Mutating a minibinder against a DUF5131 family protein

The target is a DUF5131 family protein from Burkholderia sp. BDU5.

Target sequence: TGNWRTHEGKRQFECRRPDDGGLHWVIVGGESGADARPMHPDWARDLRDQCAAAGVPFLFKQWGEWAPGENCGGRPTRTERVADWFGDEWSFSTMTPGEHDGLSYDDEPTVYRVGKKTAGRHLDGRTHDEFPEPR

Starting binder sequence: QRLPGGVRAMVIPYTDDPALYDLAAEIAEWPDFDEFPEALRARGVEVSVRRDEDGRPIEIHAEAFDAELLAELQ

This is the structural model for those sequences.
């Protein structure tokens, strides 16, 4: 059985092989809607990597409302809501392109509320569409 | 044993039920992760939901798929 638990101050997902009553398939995504919270990219990677290590299929469905800059399509063209990670919580602000600014999206783990369509579902440059195998 | 806020996971335990593969295409087409528990329950899948301290769903555990139960709902 795959479980999340705290280990040395970190949250961890513990996968088990399917043939001993463990997980068969894990689908991961970020939150959508007005109250959506950001997903730290490393949280998605941790789930992906734990599934890979356990031989469990992993499907990354969507970033949700918030995505890293690489998913945001070039330079900012409007006021963007911004989430910066400070060790154990998000700090929220806005970023407004100025007339003379050379603004660009910051590196991870900063994420931007750009909406599901723009955020898409590429994690580390590709989709992850693993499905359970028959038998 | 909980996901950070902002991450949703749907976790399906082992099953040799072929209905799982038919459901995979539907899951890819669902418009929102938050609709998964109700959509699954409408198909007769037992679903437990873990919630964060604000009560928002963060883990969706589909109990073992029951192909006979799923067929009855279709």
């Amino acid at each position: 059985t795959g479980n999340w638990r705290t280990h040395e101050g970190k949250r961890q997902f513990e996968c088990r092989r399917p043939d001993d009553g463990g997980l068969h398939w894990v689908i991961v995504g970020g939150e959508s809607g007005a109250d959506a919270r950001p997903m730290h990219p490393d949280w998605a990677r941790d789930l992906r990597d734990q599934c890979a290590a356990a031989g469990v299929p992993f499907l990354f469905k969507q970033w949700g409302e918030w995505a890293p800059g690489e998913n945001c399509g070039g330079r900012p063209t409007r006021t963007e809501r911004v989430a910066d990670w400070f060790g154990d919580e998000w700090s929220f602000s806005t970023m407004t392109p100025g007339e003379h600014d050379g603004l660009s999206y910051d590196d991870e783990p900063t994420v931007y509320r750009v909406g599901k369509k723009t955020a898409g579902r590429h994690l580390d440059g590709r989709t992850h569409d693993e499905f359970p195998e028959p038998r | 044993q909980r996901l950070p806020g902002g991450v949703r996971a749907m976790v399906i335990p082992y099953t040799d039920d072929p209905a799982l593969y038919d459901l995979a295409a539907e899951i890819a087409e669902w418009p929102d992760f938050d609709e998964f528990p109700e959509a699954l329950r409408a198909r007769g899948v037992e679903v437990s939901v873990r919630r964060d301290e604000d009560g928002r769903p963060i883990e969706i555990h589909a109990e073992a798929f029951d192909a006979e139960l799923l067929a009855e709902l279709q």

All structures and binding effects here are computed predictions, not experimental measurements.

Binder I12 pairs its backbone with target H24 and W25 and rests against W25. Would I12->D leave the binder binding any differently from the running best, here the starting design?

Yes, far more weakly, by prediction. No reliable pose emerges, probably because a charged carboxylate suits this hydrophobic spot poorly.

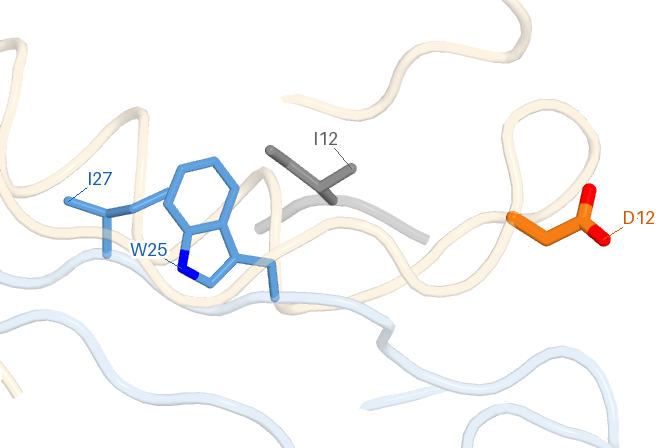
I12->D laid onto the earlier pose near target W25 and I27, with the old side chain gray, the new one orange and target residues blue. Only one of the repeated predictions is pictured each time, with dashes for its possible hydrogen bonds; some don't hold up in repeat predictions, and the text doesn't count them.

Binder Y21 lies against target P132, E133 and P134, hydrogen-bonding to the E133 backbone. How would you describe the impact of Y21->R on binding?

Negligible, the prediction suggests, and the running best stands. Arginine finds no lasting partner, and the binder shifts and loses other contacts, so the interface does not explain the tie.

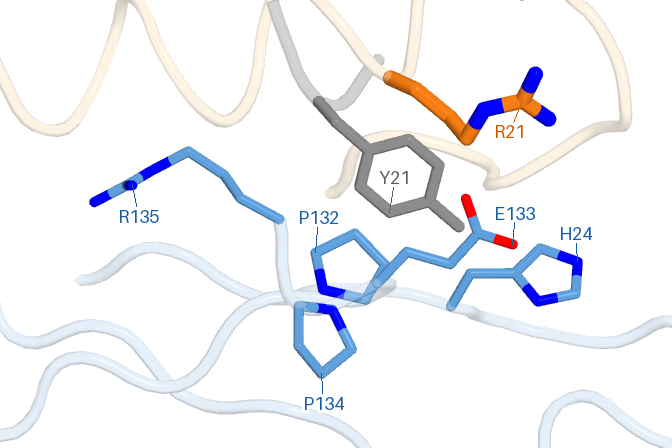
Y21->R beside target H24 and P132 through R135.

Binder D32 grazes target S32 and K116, while binder E59 hydrogen-bonds to and leans on target W4. Were the binder to carry D32->Q/E59->R, how would it fare against the running best?

Worse, in the model, with no dependable pose. Losing the negative charge near K116 or crowding W4 could each be responsible.

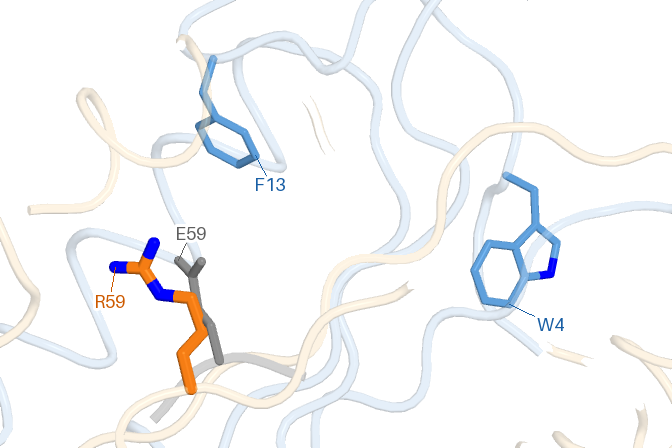
E59->R near target W4 and F13.

Binder D17 has no steady target contact, and D32 only brushes target S32 and K116. Does D17->N/D32->E favour binding or disfavour it?

It is predicted to favour it, and both mutations enter the running best. N17 still has no partner, but E32 forms a salt bridge with target K116, as the pose shifts and binder L3 leaves target W4. Glutamate's extra reach plausibly helps, though this step cannot separate the mutations.

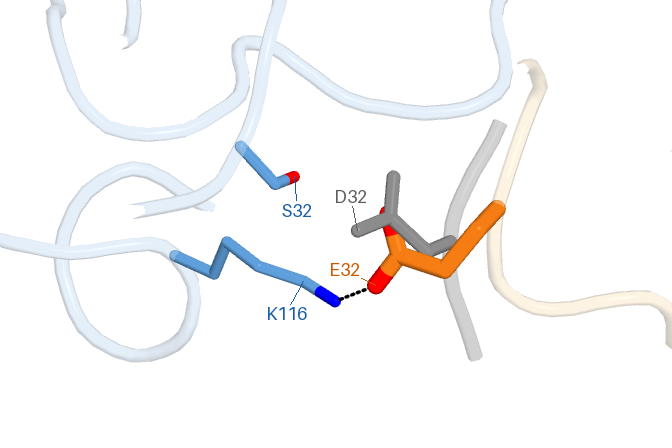
D32->E near target S32 and K116.

Binder I12 sits on target W25, and binder R56 forms a salt bridge with target E31. Does the I12->V/R56->D variant bind less well than the running best?

Yes, less well, as modelled. V12 keeps isoleucine's contacts, but D56 loses the bridge and the shifted binder loosens around target P18 and H24. Reversing the charge near E31 is the likelier cause.

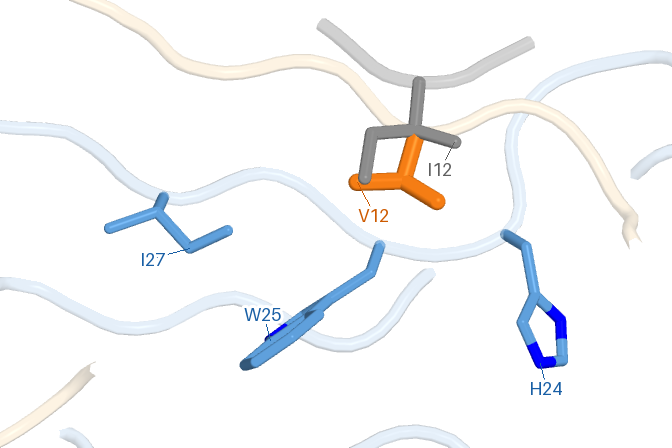
I12->V beside target H24, W25 and I27.

Binder G5 skims target E31, R37, P38 and W43. Binder Y14 touches target P18, G21 and H24 and pairs its backbone with G22. Would G5->A/Y14->K bind better or worse than the running best?

Worse, by prediction. A5 meets target R37 and K14 gives up P18. The binder's N-terminus gains contacts, but its G6 loses a backbone hydrogen bond to target E31. Either a stiffer loop or the missing ring may be costly.

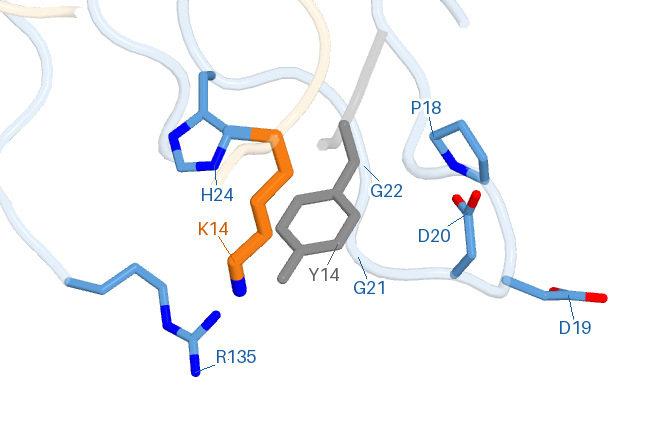
Y14->K near target P18, G21, G22 and H24.

Binder Y21 covers target P132 through P134, and binder F36 just reaches target K61. Would Y21->F/F36->K leave binding any different from the running best?

Yes, it is predicted to be weaker. F21 keeps the prolines but loses E133, K36 has no stable contact, and binder I27 leaves target W25. Since Y21->R was tolerated, suspicion falls more on placing a lysine near target K61.

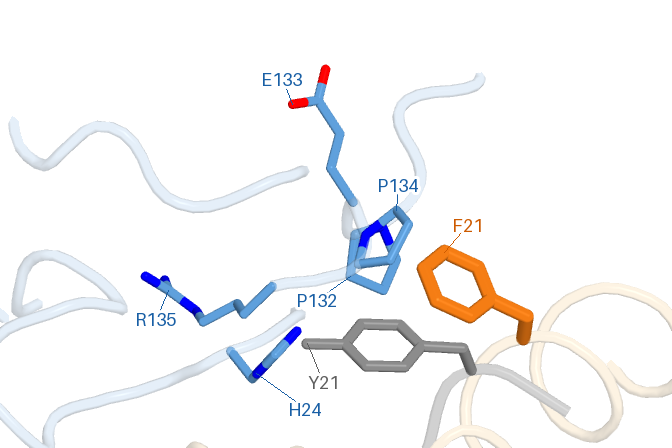
Y21->F beside target H24 and P132 through R135.

Binder Q1 has no lasting contact with the target. How would you describe the impact of Q1->R?

Negative, according to the model. R1 finds no partner either. The pose shifts, with binder T15 and L20 leaving target H24 and binder Y21 reaching it, but nothing local explains why.

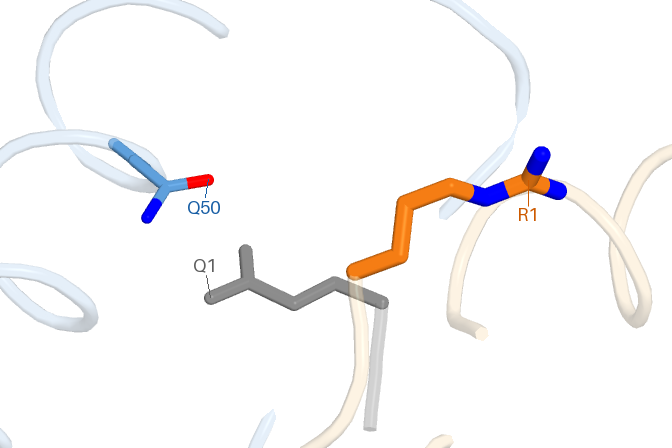
Q1->R near target Q50.

Binder E32 holds the salt bridge to target K116. Were the binder to carry E32->S, how would it fare against the running best?

The prediction is worse. Serine makes no steady contact, and the binder shifts. This lone mutation supports the idea that a long acidic side chain is useful here.

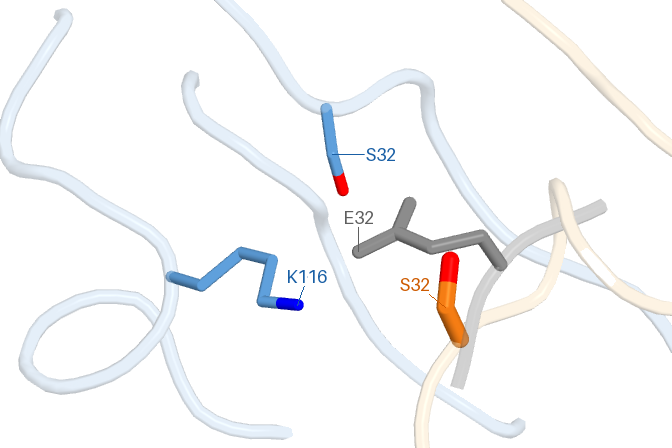
E32->S near target S32 and K116.

The backbone of binder G6 hydrogen-bonds to target E31, and binder Y14 nestles among target P18, G21, G22 and H24. Does G6->R/Y14->L favour binding or disfavour it?

The model strongly disfavours it and finds no trustworthy pose. The loop may need glycine's flexibility, or leucine may replace the flat ring poorly.

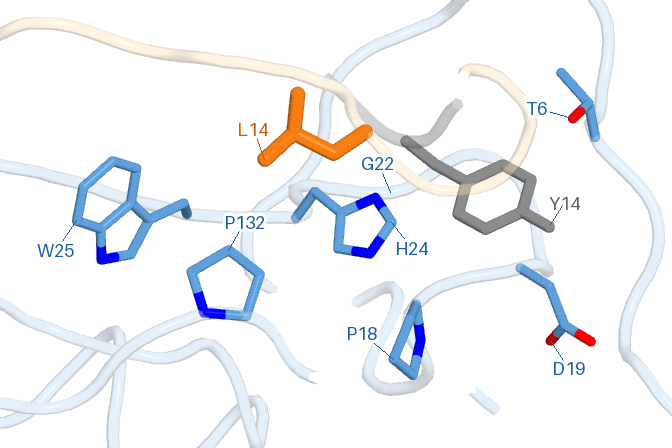
Y14->L laid onto the earlier pose near target P18, G22 and H24.

Binder R8 pairs its backbone with target G29 and forms a salt bridge with E31, but lies near the positive target R37. Does the R8->H variant bind less well than the running best?

No, it is predicted to bind better and becomes the running best. H8 gives up the bridge but keeps the G29 pairing and rests on E31, which binder R56 now also packs against. Relief from repulsion by R37 may be part of the gain.

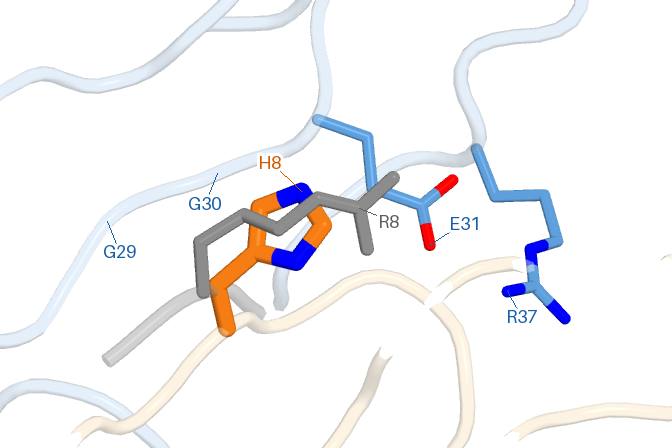
R8->H near target G29, G30, E31 and R37.

Binder H8 now contacts target G29 and E31. Would H8->M bind better or worse than the running best?

Worse, in the model. M8 keeps both contacts, but the binder shifts, gaining a salt bridge to target R37 while losing hydrogen bonds at G22 and H24. Removing the charge is apparently not the whole story, and histidine's compact polar ring may suit E31 better.

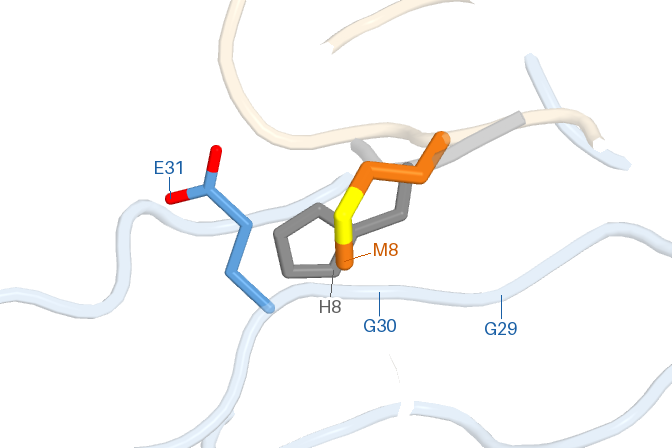
H8->M near target G29, G30 and E31.

Binder L3 leans on target L47, and binder G6 bonds through its backbone to target E31. Would L3->V/G6->N leave binding any different from the running best?

Yes, it is predicted to be far weaker, with no credible pose. Both variants replacing G6 have fared badly, hinting that glycine matters, though each carried another mutation and valine might fall short of L47.

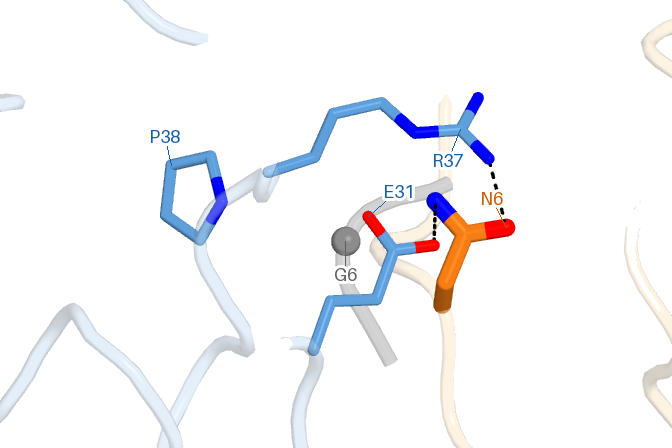
G6->N near target E31, R37 and P38.

Binder A28 touches target F131 and hydrogen-bonds through its backbone to target K61. How would you describe the impact of A28->V?

Negligible, by prediction, so alanine stays. V28 keeps both contacts and adds target W25, suggesting room for a slightly larger group but little reward for it.

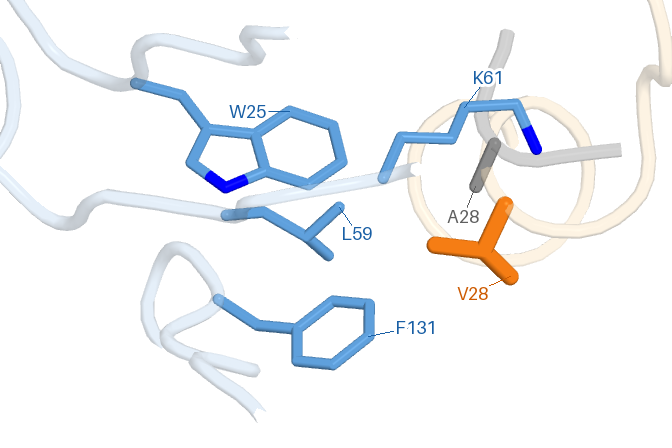
A28->V among target W25, L59, K61 and F131.

Binder F33 lies against target I27, V28, G29, K61 and Q62, while binder L69 has no steady contact. Were the binder to carry F33->Q/L69->F, how would it fare against the running best?

Far worse, as modelled. The binder shifts, Q33 merely skims target G30 through S32, and F69 remains unengaged. Losing the ring's broad packing is the probable cause, though L69->F could disturb the binder's fold.

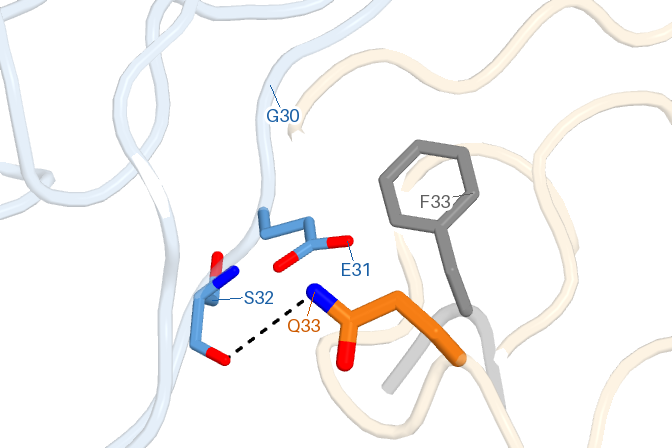
F33->Q near target G30, E31 and S32, with the old binder laid onto the new pose.

Binder Q1 brushes target Q50, and binder L20 rests on target H24 and P132. Does Q1->V/L20->N favour binding or disfavour it?

It is predicted to disfavour it heavily, leaving no reliable pose. Making the packed leucine polar seems the likelier cause, but position 1 has also proved sensitive.

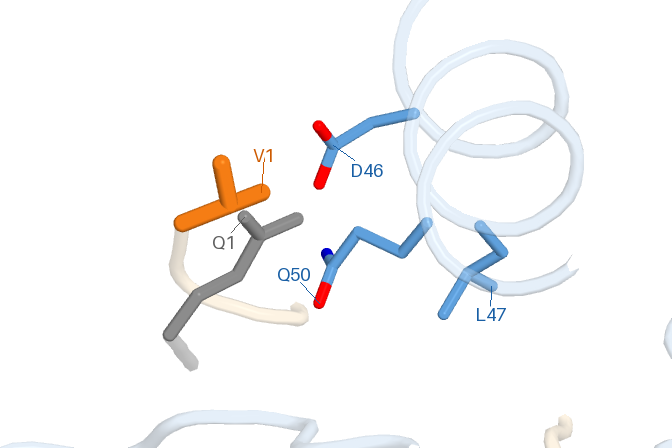
Q1->V near target D46, L47 and Q50.

Binder I12 still pairs with target H24 and W25, and binder E63 has no lasting partner. Does the I12->V/E63->D variant bind less well than the running best?

No, it binds better in the model, and both mutations are kept. V12 preserves the contacts and D63 grazes target R17. Binder V11 gains target F13, and binder Y14 gains target R135. The strand may seat more snugly, though neither mutation can be credited alone. Valine's fit here further implicates R56->D in the earlier loss.

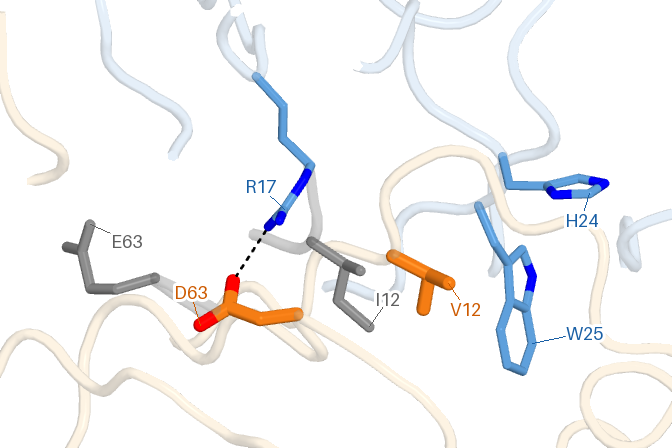
I12->V/E63->D near target R17, H24 and W25.

Binder F33 spans target I27 through G29, K61 and Q62, while binder E59 now has no steady contact. Would F33->L/E59->D bind better or worse than the running best?

Much worse, by prediction. D59 hydrogen-bonds to target W4, but L33 retains only G29, and binder L3 leaves target L47. Hydrophobicity alone seems insufficient at position 33, though E59->D may share the blame.

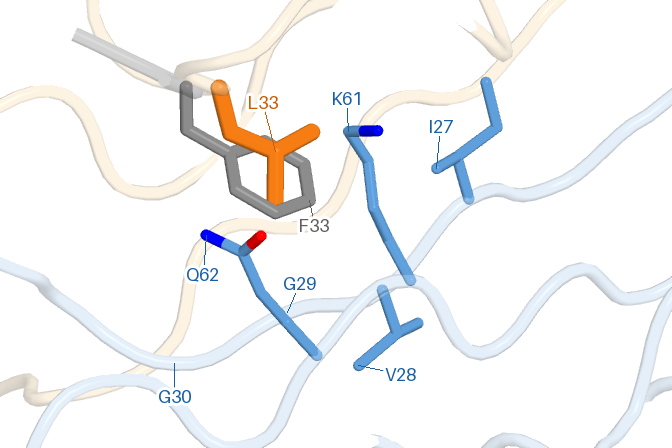
F33->L near target I27, V28, G29, K61 and Q62.

The best design overall carries R8->H/I12->V/D17->N/D32->E/E63->D. It has a confidently modelled interface and is predicted to bind far better than the start.

Final binder sequence: QRLPGGVHAMVVPYTDNPALYDLAAEIAEWPEFDEFPEALRARGVEVSVRRDEDGRPIEIHADAFDAELLAELQ

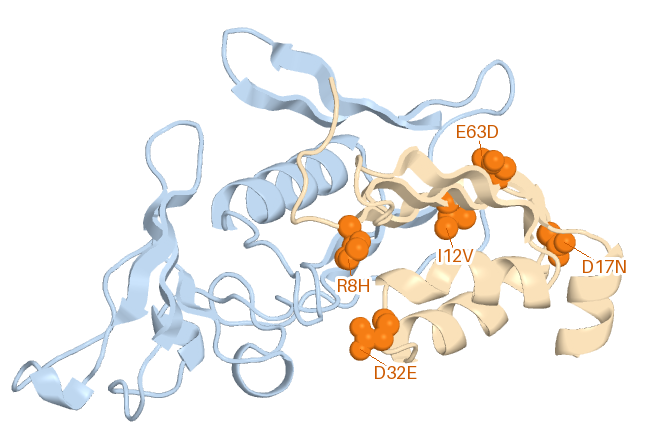
The final complex, with the target pale blue, the binder pale orange and side chains that differ from the start as orange spheres.

The predictions favour a binder whose positions 8, 10 and 12 pair along the target backbone from H24 to G29, with histidine at 8 and valine or isoleucine at 12 against target W25. They favour glutamate at binder position 32 for target K116. On evidence from paired mutations, they also favour keeping binder F33 over target I27 through G29, R56 beside target E31, Y14 and L20 around target H24, and L3 and G6 in the opening loop. Binder positions 21 and 28 tolerate some change. The changes to avoid are an acid at 12 or 56, a smaller or polar side chain at 33, polarity at 20 and probably any side chain at 6.